Side-chain swaps in a nanobody modelled against a thioredoxin family protein

The target was a thioredoxin family protein from Candidatus Melainabacteria bacterium.

Target sequence: MQSIDPVEFEQIVTKTKNSKLIILDIYHDRCESCKQIEPVMEELKNDLSGNPNISFLKYDLSNPLTIYKSRKIAKELDLENLYKAQRYSGVVLFIDNNSKQVIDTLIAEYDITRYRKVIEERFKNLNS

Starting nanobody, numbered sequentially along the chain: DVQLVESGGGLVQPGGSLRLSCAASGRTFSSSNFGWFRQAPGKAREFVVAIFTNGGTVDAVSLEGRFTISRDNAKNTVYLQINSLRPEDTAVYYCASSRTTVSRAALYPEGYDYWGQGTLVTVSS

The predicted pose of the binder on its target:
Amino acid sequence: MQSIDPVEFEQIVTKTKNSKLIILDIYHDRCESCKQIEPVMEELKNDLSGNPNISFLKYDLSNPLTIYKSRKIAKELDLENLYKAQRYSGVVLFIDNNSKQVIDTLIAEYDITRYRKVIEERFKNLNS
Amino acid sequence: DVQLVESGGGLVQPGGSLRLSCAASGRTFSSSNFGWFRQAPGKAREFVVAIFTNGGTVDAVSLEGRFTISRDNAKNTVYLQINSLRPEDTAVYYCASSRTTVSRAALYPEGYDYWGQGTLVTVSS
Repeated sequence: MQSIDPVEFEQIVTKTKNSKLIILDIYHDRCESCKQIEPVMEELKNDLSGNPNISFLKYDLSNPLTIYKSRKIAKELDLENLYKAQRYSGVVLFIDNNSKQVIDTLIAEYDITRYRKVIEERFKNLNS
Repeated sequence: DVQLVESGGGLVQPGGSLRLSCAASGRTFSSSNFGWFRQAPGKAREFVVAIFTNGGTVDAVSLEGRFTISRDNAKNTVYLQINSLRPEDTAVYYCASSRTTVSRAALYPEGYDYWGQGTLVTVSS
């Protein structure tokens, strides 16, 4: 990854390693639902920016460069096998960072209240 | 009940484009989710793309965005635009519909209640 900003890379990796719940956006630039999910992800990121236990990642499948950058981050987080298994875009995955297992999925979902409900329910289970 | 009829299949050259149509009968078109699947000889039926009642879509990433689904509620018709055709796109293409809510089931044939007969797309030699 010839142009990854080393500071940004380190920040993403450090934040995610310290989190319990990972919210992973499976994206590419020809995906209409991905574009509609984007503002929902931005609002959630802003709302949860002060919570060290929740992190946000994007697997950007738009082209070989974005795939390479995404997979390089995934490798540092022990998520590379999960990334390689993804077959669908327009999907948001909820991942238990300890087990690296997908514990919930939202498909072509644009209602932020649905995301908040899933986050609340799944985060409770991770803390019990 | 719903009947689905695909059309628009045929023989095309690599790099070409094709638009498949799926005409739906019945009164539930606007409340139905639709998917396109394909089956190459000797292979399992595979998901291509789906469109939901909220207008959202999910597509198979291996197809690199070359497949676009759309719906026209006025004509009760679903379309599949296929661009940059490759020999590996040769398959029978099926339209399917379901009245269920958006879920992971929409990614699998078992999540669909009604199916068309299929239309064959052959990408040259």

Binding was never measured, and every structure and outcome described here is a computational prediction.

The first trial made two CDR3 swaps, V102T and L107P, in the starting binder, which served as the reference, or best design so far. V102 had rested against target I107, and binder L107 against target Y88. The pair underperformed severely in silico, and no reliable pose emerged. A more polar threonine and a backbone-constraining proline could each have disturbed hydrophobic packing, but their effects were not separated.

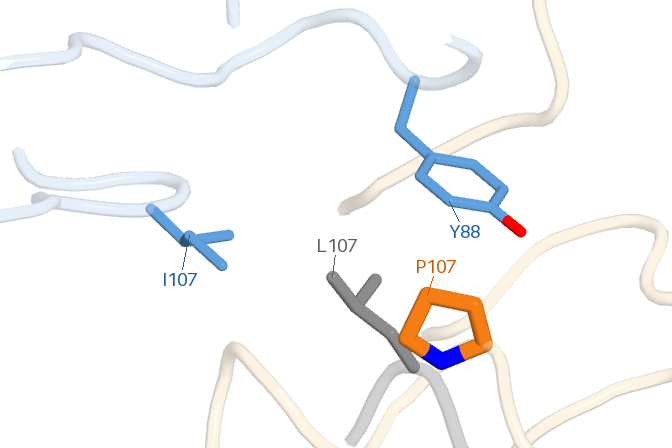
Binder swap L107P, with the old side chain in gray, the new one in orange, and target Y88 and I107 in blue. The close-ups each come from a single predicted structure, whose polar contacts are dashed; the description keeps to bonds found in a majority of the models.

G56R replaced a CDR2 glycine that lightly brushed target S33, A108 and Y110. The swap was predicted to destabilize the complex greatly. The binder could no longer be placed with confidence, possibly because arginine needed room that this site lacked.

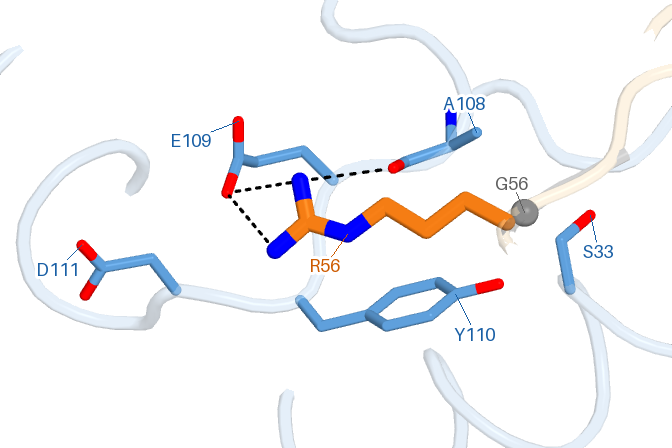
Binder swap G56R with target S33, A108, E109, Y110 and D111.

The third trial, G56V, put a shorter, branched side chain at the same position beside target S33, A108 and Y110. It underperformed the reference by a wide margin in silico. The pose was again uncertain, and since valine is neutral, charge alone seemed an unlikely explanation.

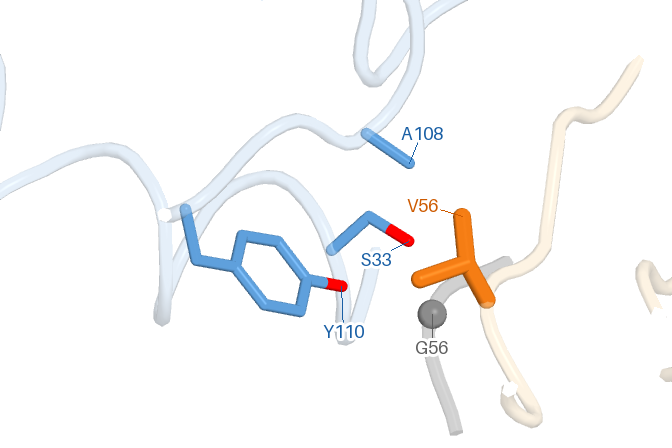
Binder swap G56V beside target S33, A108 and Y110.

G56A was then combined with D59E, also in CDR2. D59 had hydrogen-bonded to target H28 and S89 and paired its backbone with that of S89. A large destabilization was predicted, with no dependable pose. The added methyl group at 56, the longer acid at 59, or both might have been responsible.

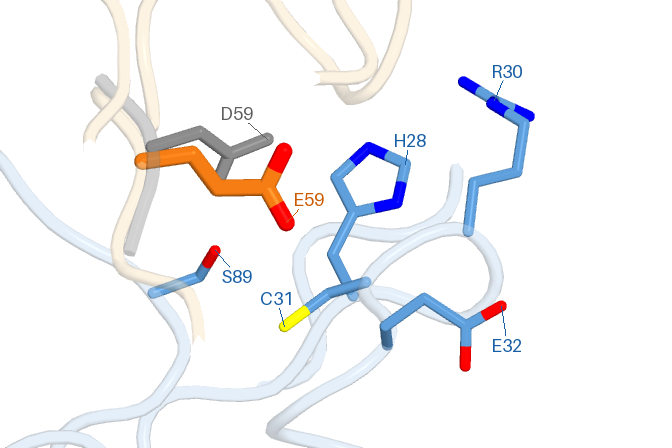
Binder swap D59E with target H28, R30, C31, E32 and S89.

G55W altered the neighbouring CDR2 glycine, which only grazed target Y110. In silico, this variant performed on a par with the reference and was not kept. Tryptophan made the same marginal contact, suggesting that its bulk pointed away from the interface.

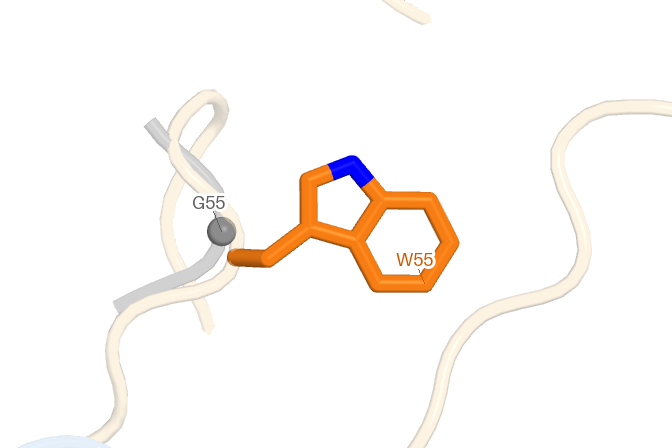
Binder swap G55W, with no target residue near enough to draw.

The sixth trial, G56S, offered a small polar side chain where glycine had skimmed target S33, A108 and Y110. It was predicted to destabilize the complex markedly and gave no trustworthy pose. Every replacement of G56 had now fared badly, whatever its size or polarity. The loop probably needed either the close approach or the unusual backbone angles that glycine allows.

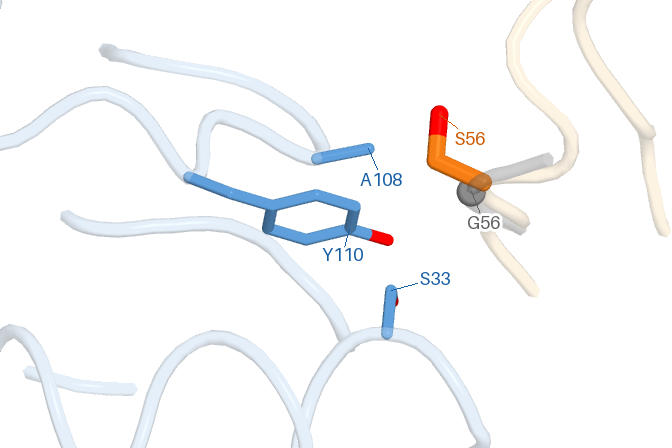
Binder swap G56S near target S33, A108 and Y110.

F52Y in CDR2 was paired with R104G in CDR3. F52 had lain against target I107 and A108, while R104 had hydrogen-bonded to target T105 and leaned on T105 and I107. Predicted stability was essentially unchanged, and the reference stood. Tyrosine preserved the aromatic packing, whereas glycine kept only a faint contact with I107. Either both swaps were neutral or their effects offset each other.

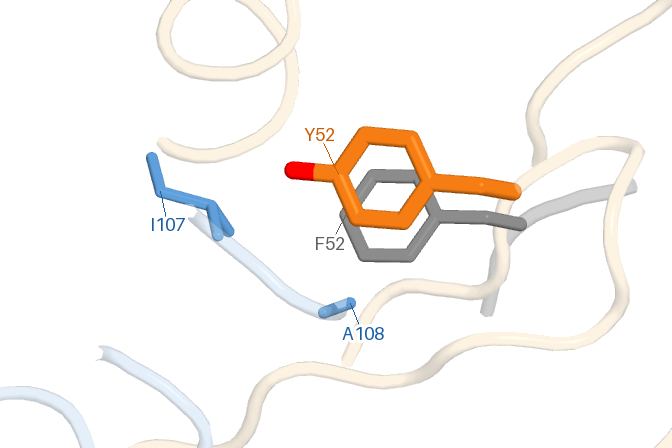
Binder swap F52Y against target I107 and A108.

R104A, made alone, shortened the arginine that reached target T105 and I107. The variant matched the reference in silico and was set aside. Alanine lost the hydrogen bond and scarcely reached I107, so the arginine's contacts apparently contributed little net stability.

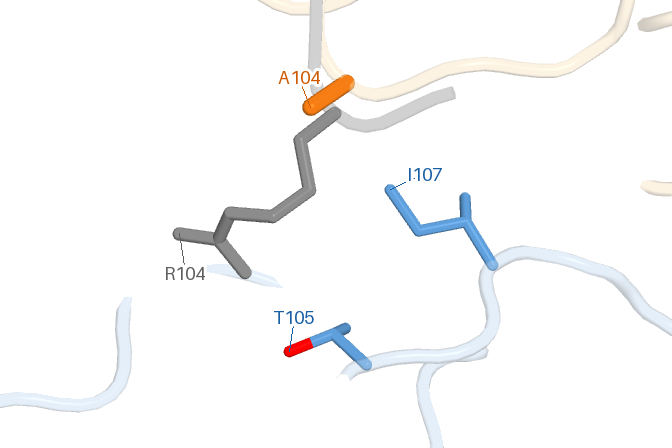
Binder swap R104A with target T105 and I107.

In the ninth trial, S32R changed a CDR1 serine that had no persistent contact with the target. It outperformed the starting design in silico and became the reference. The arginine made no lasting contact either, and the hydrogen bond from binder R104 to target T105 disappeared, so the contacts did not explain the gain.

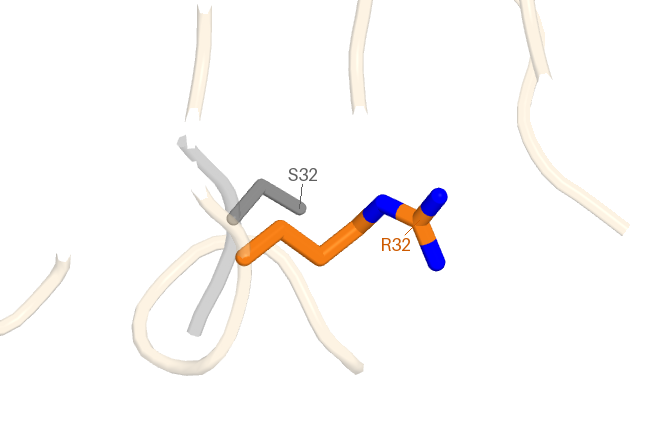
Binder swap S32R, with no target residue close enough to show.

On this new background, N54V replaced a CDR2 asparagine that hydrogen-bonded to the backbone of target A108. The complex was predicted to be far less stable, and its arrangement became uncertain. Valine's side chain cannot form that bond, and its branching may also have distorted the turn leading to binder G56.

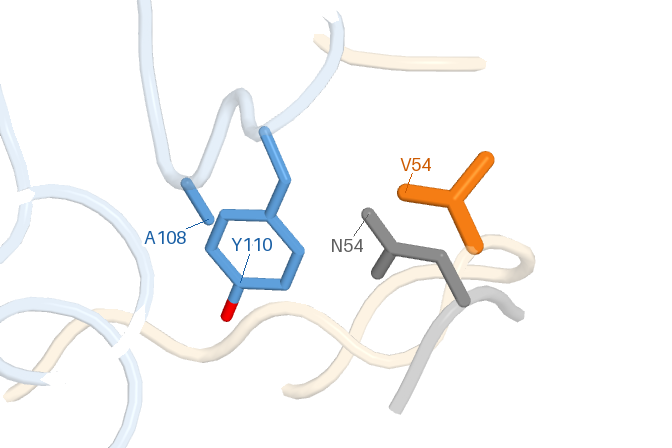
Binder swap N54V beside target A108 and Y110.

V102N and A106L were introduced together in CDR3, where V102 had packed against target I107 and A106 had lacked a regular partner. The pair was predicted to stabilize the complex, and both swaps joined S32R in the reference. Neither new residue engaged the target consistently. Instead, binder S103 settled against I107, while target S89 lost a hydrogen bond from binder D59 and its packing with binder V61. A rearrangement of CDR3 may have helped, although neither swap could be credited individually.

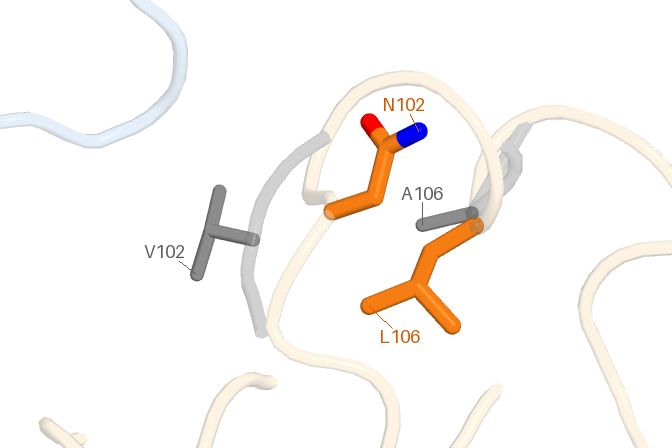
Binder swaps V102N and A106L, with the old binder laid onto the new pose and no target residue near enough to draw.

The twelfth trial combined D59S with the CDR3 swap Y108V. In the reference, D59 hydrogen-bonded to target H28 and paired backbones with S89, and Y108 just reached target Y88. This variant underperformed in silico. Serine kept the backbone pairing but lost H28, valine had no regular target contact, and binder V61 regained its packing with S89. Losing the histidine bond was a plausible cause, though this trial alone could not establish it.

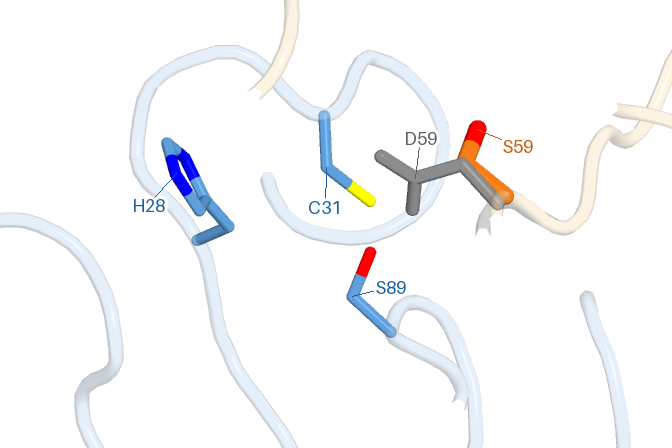
Binder swap D59S with target H28, C31 and S89.

S103R lengthened the CDR3 residue that had come to rest on target I107. The resulting design outperformed the reference in silico and replaced it. Arginine retained the packing and added hydrogen bonds to the backbone of target I107 and A108. Its aliphatic stem probably suited the isoleucine, while its guanidinium group could reach carbonyl oxygens beyond the range of serine.

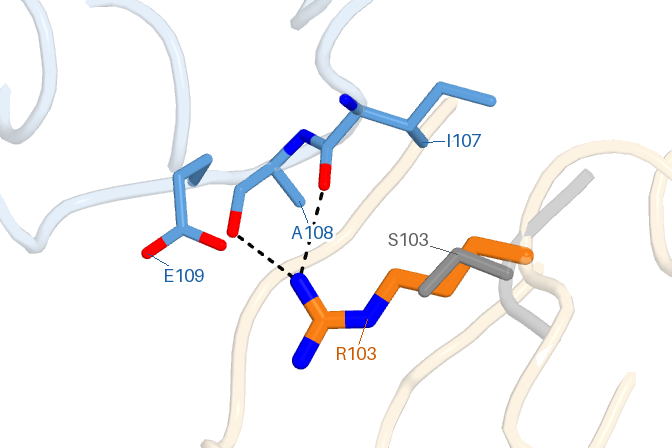
Binder swap S103R with target I107, A108 and E109.

Y108R exchanged the CDR3 tyrosine at the fringe of target Y88. No appreciable change in stability was predicted, and the swap was dropped. R108 found no steady partner. Binder R104 formed a salt bridge with target D104 but gave up its hydrogen bond to T105, which had reappeared in the reference, perhaps an even trade.

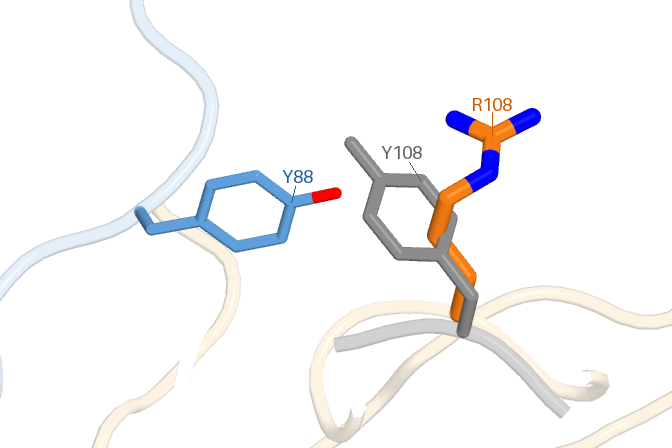
Binder swap Y108R near target Y88.

R99T removed a positive charge from a CDR3 position with no sustained target contact. It performed about as well as the reference in silico and was not carried forward. Threonine likewise stayed off the target, consistent with a position outside the interface.

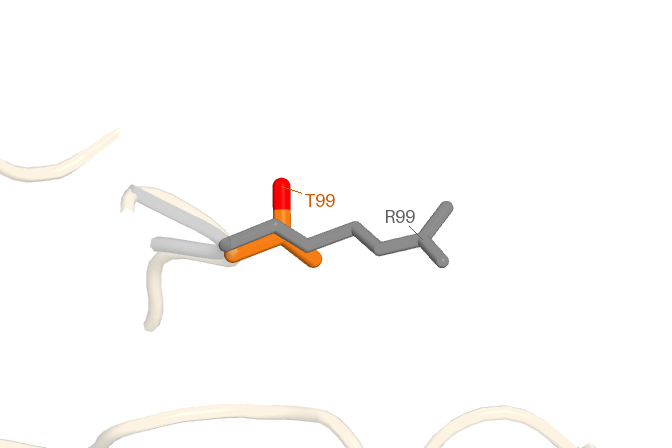
Binder swap R99T, with no target residue within drawing distance.

D59S was then made alone. In this reference, the aspartate packed against target H28, hydrogen-bonded to H28 and S89, and paired backbones with S89. The swap was predicted to destabilize the complex and was rejected. Of those contacts only the backbone pairing survived; elsewhere, binder V61 gained packing with S89 and binder E64 lost its backbone hydrogen bond to target R30. Serine was probably too short, and lacked the charge, to substitute for the carboxylate, which could also account for the twelfth trial.

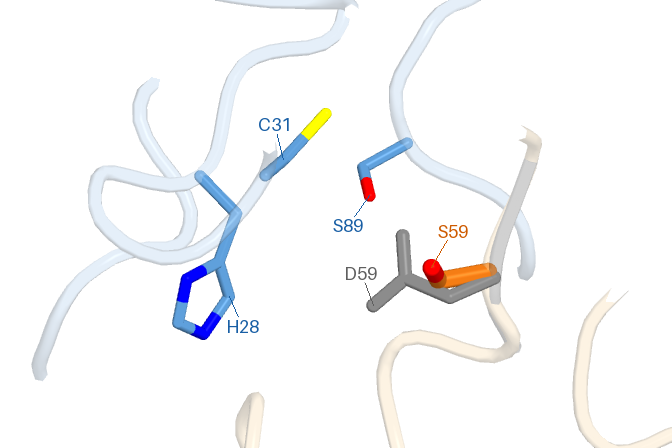
Binder swap D59S beside target H28, C31 and S89.

The best design overall came from the thirteenth trial and carried S32R, V102N, S103R and A106L. It far outperformed the starting nanobody in silico, and its interface was predicted with confidence.

Final sequence: DVQLVESGGGLVQPGGSLRLSCAASGRTFSSRNFGWFRQAPGKAREFVVAIFTNGGTVDAVSLEGRFTISRDNAKNTVYLQINSLRPEDTAVYYCASSRTTNRRALLYPEGYDYWGQGTLVTVSS

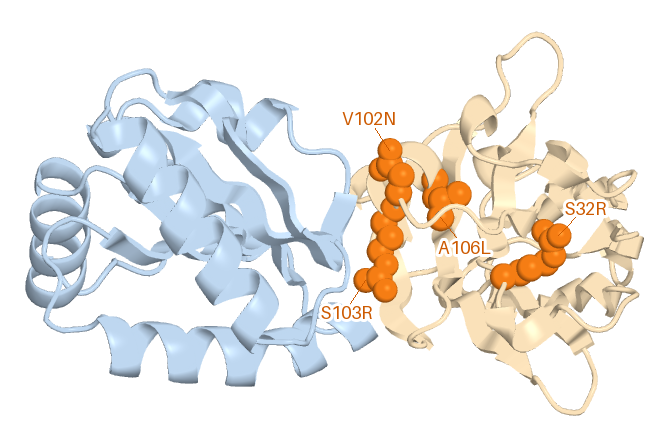
The whole final complex, with the target in pale blue, the binder in pale orange, and side chains that differ from the start as orange spheres.

Taken together, the predictions favored a binder anchored by CDR2. This meant glycine at 56, asparagine at 54 to bond with the backbone of target A108, and aspartate at 59 to engage target H28 and S89. An aromatic ring at 52 covered target I107 and A108, and an arginine at 103 in CDR3 combined packing with backbone hydrogen bonds on the same stretch. Hydrophobic binder residues F47, V58, V61 and L107 gathered around target Y88, while binder T57 and E64 bonded to target S33 and R30, respectively, although none of these was varied alone.

Binder positions 55, 99, 104 and 108 each accepted a swap without predicted benefit, whereas S32R and the V102N and A106L pair were favored despite making no steady target contact themselves. The predictions argued against adding a side chain at 56, placing valine at 54, shortening D59 to serine, or combining threonine at 102 with proline at 107.